Biochemist: The target is the UPF0102 protein SAMN02745752_00270, or possibly one domain of it: MKDQGKISRQIIGQQAEAVACSYLLNHGLQLVEKNFRCRMGEIDLIMRDGQQLVFVEVRFRSSSAYGGAAASINHNKQLKLQRAAAFYLGRLNTQPACRFDAVTLSPDSSGNPLCDNWIKNAF

The starting nanobody is: DVQLVESGGGLVQAGGSLRLSCAASGFTYRIIISYWGRQAPGKGREWVSGIFNDGSDTAYASSVKGRFTISRDNAKNTLYLQMNNLKPEDTALYYCVKFELVRNPVTGAYTFIMYWGQGTQVTVSS

Backbone model:
Amino acid sequence: MKDQGKISRQIIGQQAEAVACSYLLNHGLQLVEKNFRCRMGEIDLIMRDGQQLVFVEVRFRSSSAYGGAAASINHNKQLKLQRAAAFYLGRLNTQPACRFDAVTLSPDSSGNPLCDNWIKNAF
Amino acid sequence: DVQLVESGGGLVQAGGSLRLSCAASGFTYRIIISYWGRQAPGKGREWVSGIFNDGSDTAYASSVKGRFTISRDNAKNTLYLQMNNLKPEDTALYYCVKFELVRNPVTGAYTFIMYWGQGTQVTVSS
């Protein structure tokens, strides 16, 4: 009998981003763009909260990790996100207010991503 | 007060060269990235080139790659754009943009503040 509880990391990653996006939409944010990429880095989700642009980092916590995987967006990841956001903003005709949020997810009993936390102004 | 002052524009014949400067002053926090943009008459803004504040990486629009070089001098707090082999279609108002990463003292969160220069005119005659 095959392993029903095991989901590939690629599928989980795609599901986690989709779940995070749906979660944020259900909380009143509007989607602007997914998976923005440039030479400086990448942004998982770009959302709008009223007039404010929200750059979102999506983190899926491994079920084997206690506290450590969910505890931080490390300095290097923060810099890459900030660089990508600055690059995105520089190509706009406007100067909107912005912020950086994080959405953390972990597997439920079936291994599907479930939002744990939405951290506004995470960094 | 924050100031961005572009200079080095002017009239130049096709095939010629110009070097633009953007002098920055009054920033309190860390600048993350700087770039050059341009706006031709009757056209929208076009991103031209960008550079991280530490100089670690550069990027260019395809229309200028190989002809333009972005650089900076940290000691002078100045951003440069060396423009070689200029073409009439490079005629535009060239402006610099800088992003300051600012910490909100109440919430502790970071945001970008974007500053624009007034620009310097580059006109390339045929």
């Amino acid at each position: 009998m095959k392993d029903q509880g095991k989901i590939s990391r690629q599928i989980i990653g795609q599901q986690a981003e989709a779940v995070a996006c749906s979660y944020l939409l259900n909380h009143g944010l509007q989607l602007v763009e997914k998976n923005f990429r440039c030479r400086m880095g990448e942004i998982d989700l770009i959302m709008r909260d009223g007039q404010q642009l929200v750059f979102v980092e999506v983190r899926f916590r491994s079920s084997s990790a206690y506290g450590g995987a969910a505890a931080s967006i490390n300095h290097n990841k923060q810099l890459k996100l900030q660089r990508a956001a600055a690059f995105y903003l520089g190509r706009l005709n406007t100067q909107p207010a912005c912020r950086f949020d994080a959405v953390t997810l972990s597997p439920d009993s079936s291994g599907n991503p479930l939002c744990d936390n939405w951290i506004k102004n995470a960094f | 007060d924050v100031q961005l002052v572009e200079s080095g524009g002017g009239l130049v014949q096709a095939g010629g060269s110009l070097r633009l400067s953007c002098a920055a002053s009054g920033f309190t926090y860390r600048i993350i990235i700087s770039y050059w943009g341009r706006q031709a008459p009757g056209k929208g803004r076009e991103w031209v080139s960008g550079i991280f504040n530490d100089g670690s990486d550069t990027a260019y629009a395809s229309s200028v790659k190989g002809r333009f070089t972005i650089s900076r001098d940290n000691a002078k707090n100045t951003l440069y754009l060396q423009m070689n082999n200029l073409k009439p279609e490079d005629t535009a108002l060239y402006y610099c943009v800088k992003f300051e990463l600012v910490r909100n003292p109440v919430t502790g969160a970071y945001t970008f503040i974007m500053y624009w220069g007034q620009g310097t005119q580059v006109t390339v005659s045929s």

Structural biologist: All structures and binding effects here are computational predictions, with no experimental measurements behind them.

Biochemist: Numbering each chain sequentially, the first step changes the binder's Phe52 to Ile. This CDR2 ring rests on the target's Met40 and Arg83. What happens?

Structural biologist: The computed result is about level, so Phe52 stays. Ile52 keeps Arg83 but loses Met40, and the binder's Asp54 loses its salt bridge to Arg83. New packing between binder Met114 and target Leu89 may compensate.

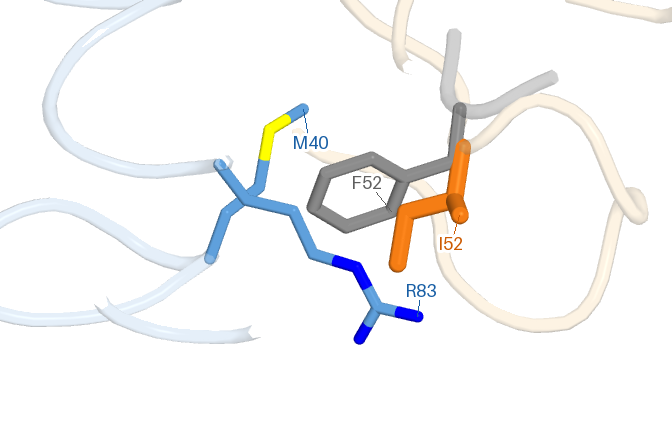
Phe52 to Ile beside Met40 and Arg83, with the old side chain gray, the new one orange and target residues blue. Throughout, dashed lines are the polar contacts of just the one model drawn; the text goes by what most predictions agree on, which may be fewer bonds.

Biochemist: Next come Phe99 to Met and Met114 to Lys, both in CDR3. Phe99 lies against the target's Ala86, Leu89 and Gly90, and Met114 against Gln95.

Structural biologist: The pair outperforms in silico and gives us a new working design. Met99 still covers Ala86 and Leu89. Lys114 retains Gln95 and hydrogen-bonds to the backbone of Leu89, Leu92 and Thr94. Its amine plausibly suits the carbonyls exposed where the target's helix ends, though neither mutation can be credited separately.

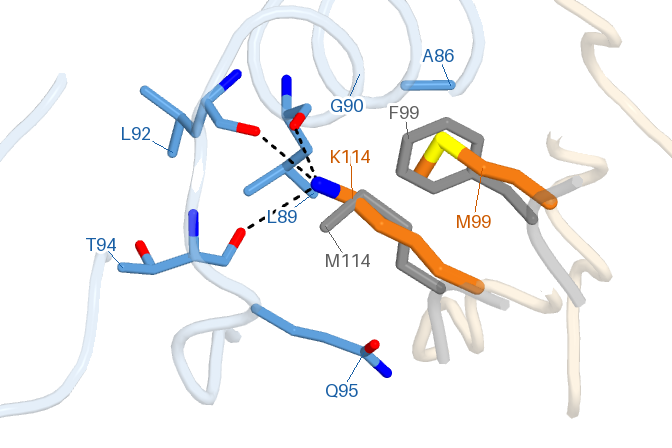
Met114 to Lys and Phe99 to Met, with target Ala86, Leu89, Gly90, Leu92, Thr94 and Gln95.

Biochemist: What about Phe52 to Leu with Met99 to Arg? In the working design, Phe52 touches Met40, Arg83 and Phe87, while Met99 sits on Ala86 and Leu89.

Structural biologist: That is computed to be strongly unfavorable and is dropped. No reliable binding pose emerges. Putting a charge against nonpolar Ala86 and Leu89 is a likely problem, but Leu52 could contribute.

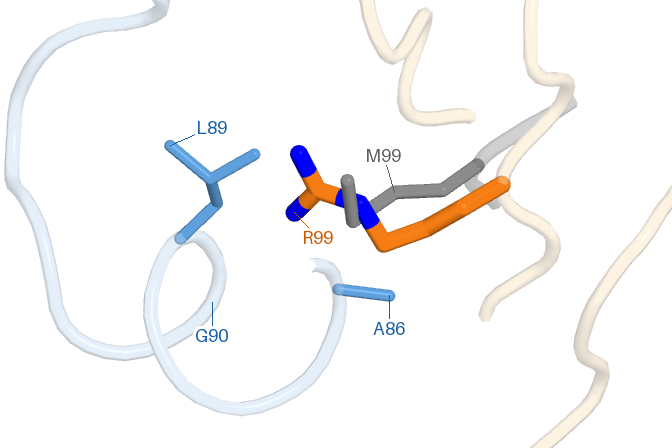
Met99 to Arg near target Ala86, Leu89 and Gly90.

Biochemist: And Ser56 to Thr? That CDR2 serine only grazes the target's Arg83.

Structural biologist: It makes little predicted difference, and Ser56 remains. Thr56 has no consistent contact with the target, so the extra methyl probably has little to act on.

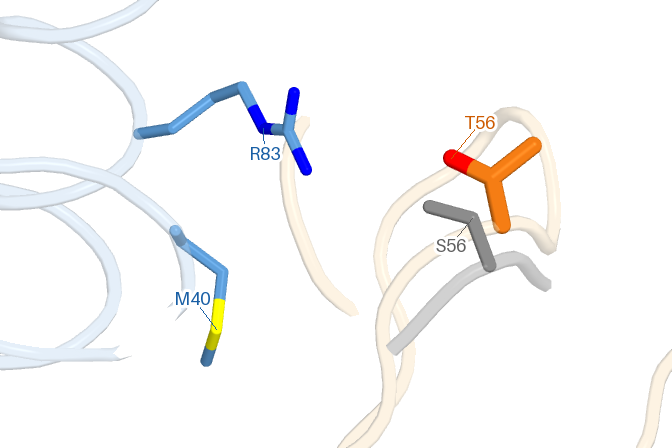
Ser56 to Thr near target Met40 and Arg83.

Biochemist: In CDR1, Ile33 meets Ala86 and Phe87 on the target's helix. How does Ile33 to Tyr fare?

Structural biologist: This is expected to be a much stronger binder, and it becomes the working design. Tyr33 has the same partners, while the binder's Tyr110 picks up target Phe123. I infer that a broad ring covers the small alanine and neighboring phenylalanine more fully than isoleucine does.

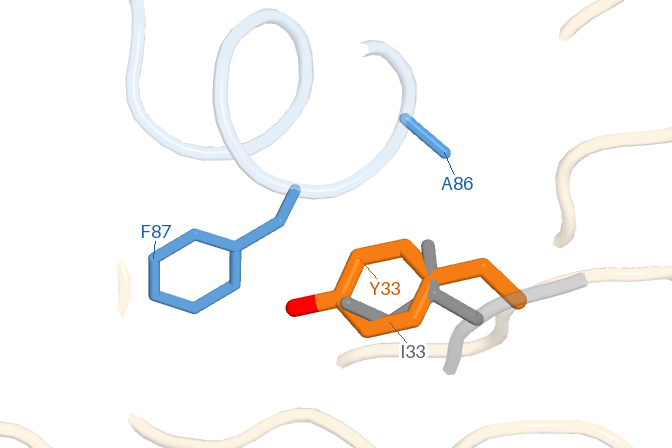
Ile33 to Tyr against target Ala86 and Phe87.

Biochemist: Then Met99 to Asn, where the methionine contacts Ala86 and Leu89.

Structural biologist: It underperforms badly in silico, so Met99 stays. The complex cannot be modelled with confidence. A short, polar amide probably covers this hydrophobic patch poorly, which would also fit the earlier result involving arginine.

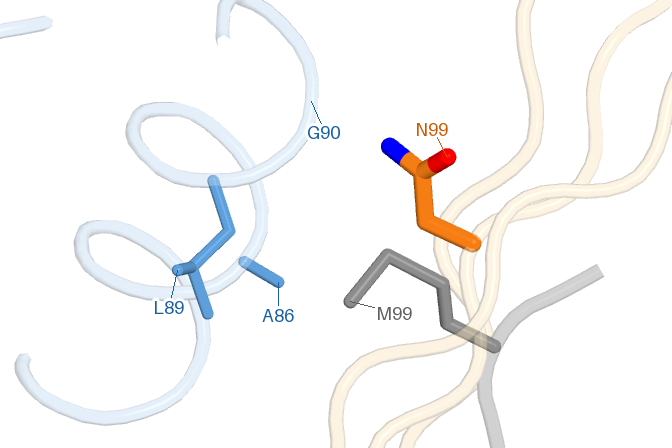
Met99 to Asn near target Ala86, Leu89 and Gly90.

Biochemist: What does Phe112 to Pro do? This CDR3 ring reaches between helix and strand, touching the target's Ala85, Ala86, Leu89, Cys98 and Phe100.

Structural biologist: The mutation is computed to be favorable and joins the working design. Pro112 lies against Leu89, Gln95 and Pro96. The binder's Tyr110 now hydrogen-bonds to Gln82 and pairs its backbone with that of Cys98, while binder Thr107 gains a backbone hydrogen bond to Asn121. Proline may reshape the loop and leave room for Tyr110 to settle in.

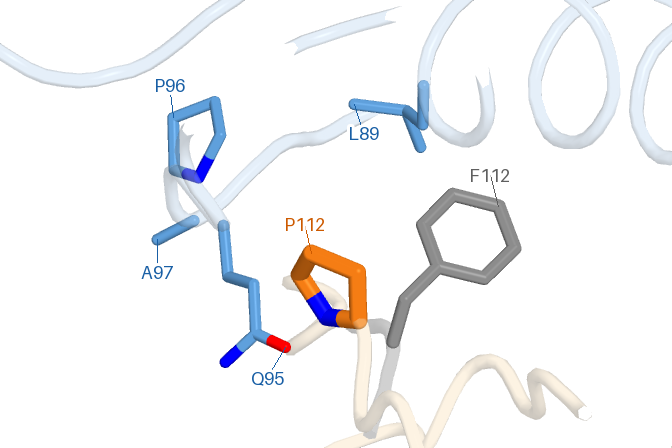
Phe112 to Pro, with the old binder laid onto the new pose, near target Leu89, Gln95, Pro96 and Ala97.

Biochemist: Leu101, also in CDR3, just brushes the target's Gln82, Leu89 and Cys98. What comes of Leu101 to Phe?

Structural biologist: We expect a far weaker binder, so leucine is retained. Phe101 contacts Gln82, Ala85, Ala86, Leu89, Cys98 and Phe100, much as Phe112 once did. However, Tyr110 loses its hydrogen bond to Gln82, and Lys114 no longer rests on Gly90. The ring may crowd the loop, so added contact need not help.

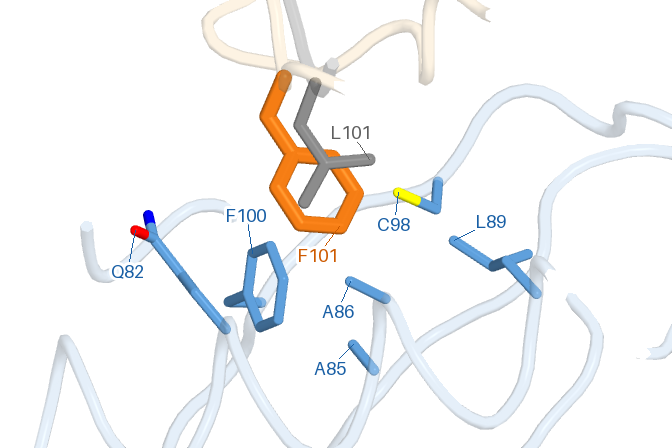
Leu101 to Phe among target Gln82, Ala85, Ala86, Leu89, Cys98 and Phe100.

Biochemist: How about Phe52 to Pro, replacing the ring that lies on Met40 and Arg83?

Structural biologist: That underperforms the working design in silico and is set aside. Pro52 keeps both partners, and binder Ser56 gains a hydrogen bond to Arg83, although Lys114 slips off Gly90. These contacts give no clear explanation; proline might strain the CDR2 backbone.

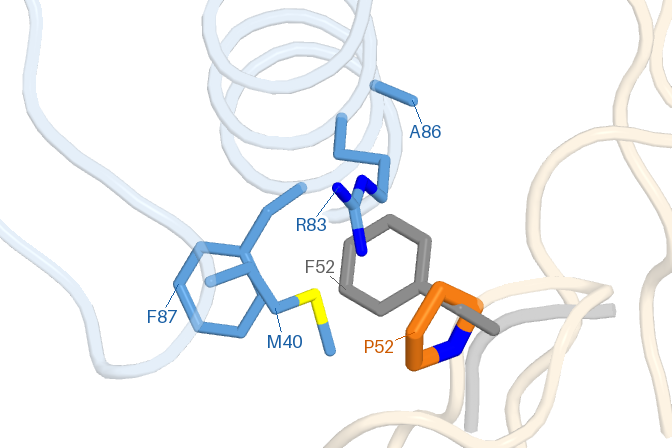
Phe52 to Pro near target Met40, Arg83, Ala86 and Phe87.

Biochemist: Now Tyr35 to Met together with Pro112 to Tyr. Tyr35, in CDR1, lies on the target's Gly90 and hydrogen-bonds to its backbone. Pro112 touches Leu89, Gln95 and Pro96.

Structural biologist: The combination is computed to be highly unfavorable, and neither is kept. Met35 still touches Gly90 but lacks the hydrogen bond. Tyr112 enters the former Phe112 site and bonds to the backbone of Gln82, while Tyr110 loses its Gln82 bond and its packing on Cys98. Either the missing hydroxyl at 35 or crowding of Tyr110 could be responsible.

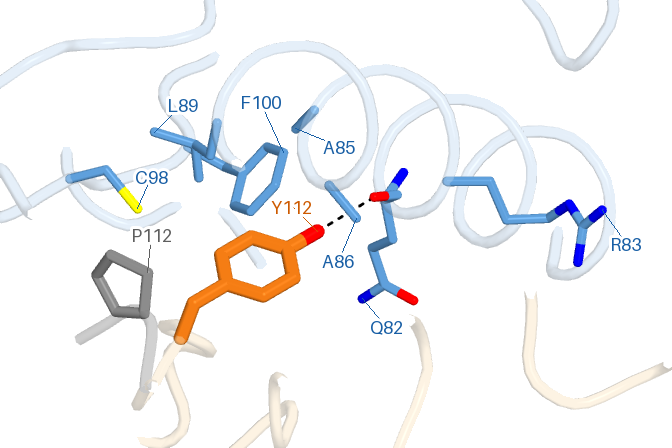
Pro112 to Tyr among target Gln82, Arg83, Ala85, Ala86, Leu89, Cys98 and Phe100.

Biochemist: What happens with Tyr33 to Lys, where the tyrosine covers Ala86 and Phe87?

Structural biologist: A much weaker binder is expected, and Tyr33 stays. Lys33 hardly reaches either residue, and the binder's Ile32 loses Ala86. A slender, charged chain seems to suit this nonpolar surface poorly compared with a ring.

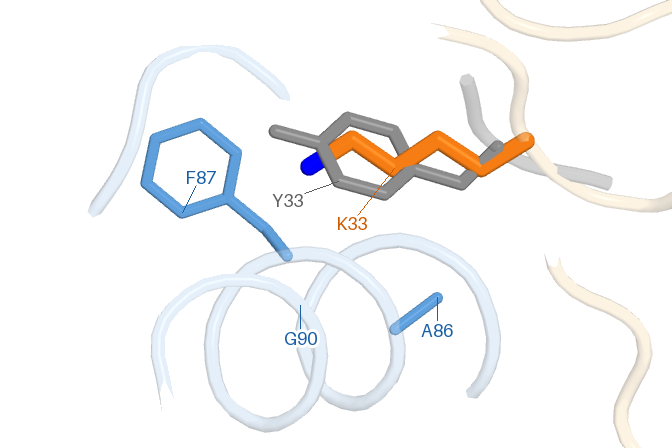
Tyr33 to Lys near target Ala86, Phe87 and Gly90.

Biochemist: Take Gly55 to Thr with Leu101 to Phe. Gly55, in CDR2, has no regular target contact, and Leu101 lightly touches Gln82, Leu89 and Cys98.

Structural biologist: Together they are computed to be unfavorable, leaving the working design unchanged. Thr55 reaches Met40 and Arg83, Phe101 again lodges between helix and strand, and Lys114 loses Gly90. The setback is smaller than with Phe101 alone, so Thr55 may offset part of it.

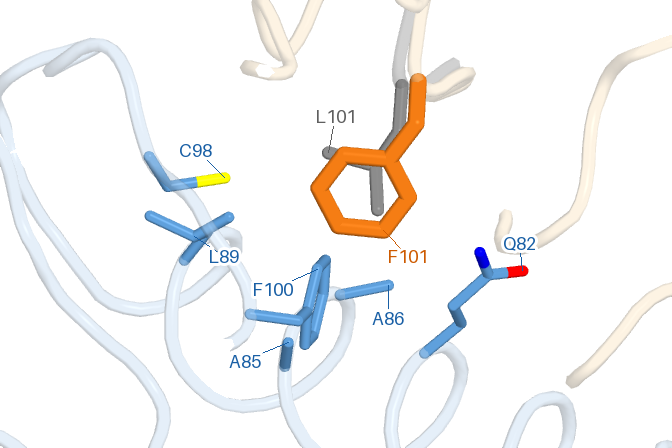
Leu101 to Phe beside target Gln82, Ala85, Ala86, Leu89, Cys98 and Phe100.

Biochemist: And Ala109 to Leu? This CDR3 alanine makes a backbone hydrogen bond to the target's Asn121.

Structural biologist: The two perform alike in silico, so alanine remains. Leu109 trades that bond for packing against Gln52 and Arg99 of the target, perhaps an even exchange. Lys114 loses Gly90 here too, so that loss alone is unlikely to explain the earlier setbacks.

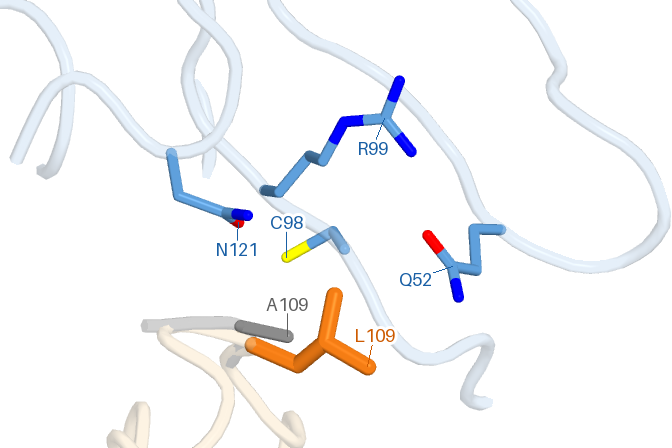
Ala109 to Leu near target Gln52, Cys98, Arg99 and Asn121.

Biochemist: What of Asn53 to Val with Leu101 to Phe? Asn53, in CDR2, makes no lasting target contact, while Leu101 skims Gln82, Leu89 and Cys98.

Structural biologist: This variant underperforms by a wide margin in silico and is discarded. Val53 finds no steady partner either. Phe101 occupies the same hollow as before, Pro112 adds Ala97, and Lys114 leaves Gly90. Phe101 is the likely burden, since it is similarly unfavorable by itself.

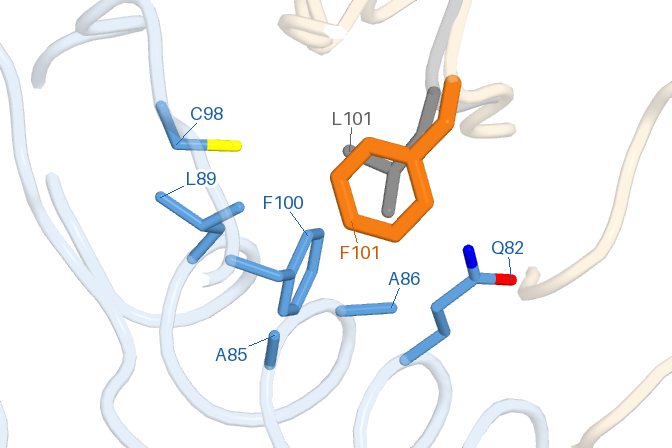
Leu101 to Phe with target Gln82, Ala85, Ala86, Leu89, Cys98 and Phe100.

Biochemist: How does Asp57 to Met compare? That CDR2 aspartate lies against the target's Met40.

Structural biologist: Predicted binding is essentially unchanged, and Asp57 is kept. Met57 contacts Arg39 as well as Met40, but this loop may be too exposed for extra hydrophobic contact to matter.

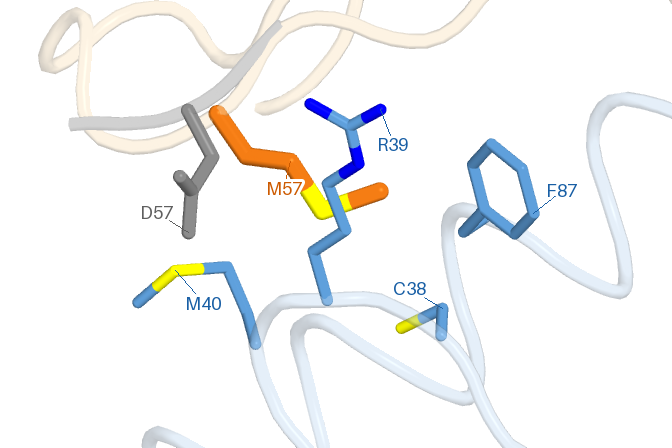
Asp57 to Met near target Cys38, Arg39, Met40 and Phe87.

Biochemist: Which design is best overall?

Structural biologist: The one carrying Ile33 to Tyr, Phe99 to Met, Phe112 to Pro and Met114 to Lys. It far outperforms the start in silico, though its modelled interface is only moderately confident. Its sequence is: DVQLVESGGGLVQAGGSLRLSCAASGFTYRIIYSYWGRQAPGKGREWVSGIFNDGSDTAYASSVKGRFTISRDNAKNTLYLQMNNLKPEDTALYYCVKMELVRNPVTGAYTPIKYWGQGTQVTVSS

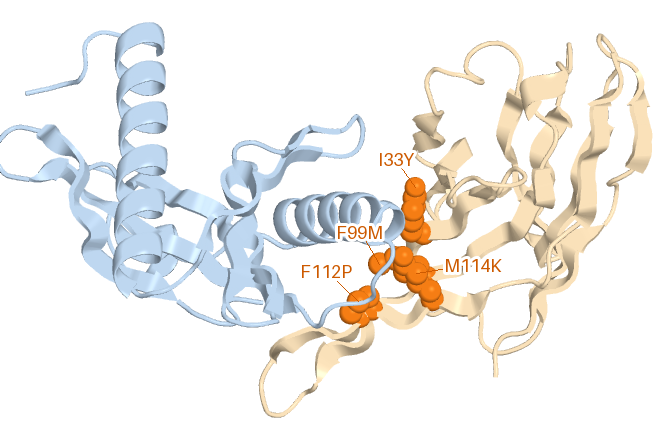
The final complex, with the target pale blue, the binder pale orange and side chains that differ from the start as orange spheres.

Biochemist: So what does this target want from a binder?

Structural biologist: The predictions favor nonpolar cover for the target's helix: tyrosine at binder position 33 over Ala86 and Phe87, and a hydrophobic side chain such as methionine at 99 over Ala86 and Leu89. At the helix end, the favored design offers hydrogen-bond donors, Tyr35 and Lys114, to the target's backbone, though neither is assessed alone. Proline at 112 is preferred, apparently letting Tyr110 engage Gln82 and Cys98. In CDR2, Phe52 covers Met40 and Arg83, and Asp54 pairs with Arg83.

The tested swaps at 56, 57 and 109, and isoleucine at 52, change little. The predictions argue against lysine at 33, polar or charged side chains at 99, proline at 52, and bulky rings at 101 or 112, even when those rings add contact.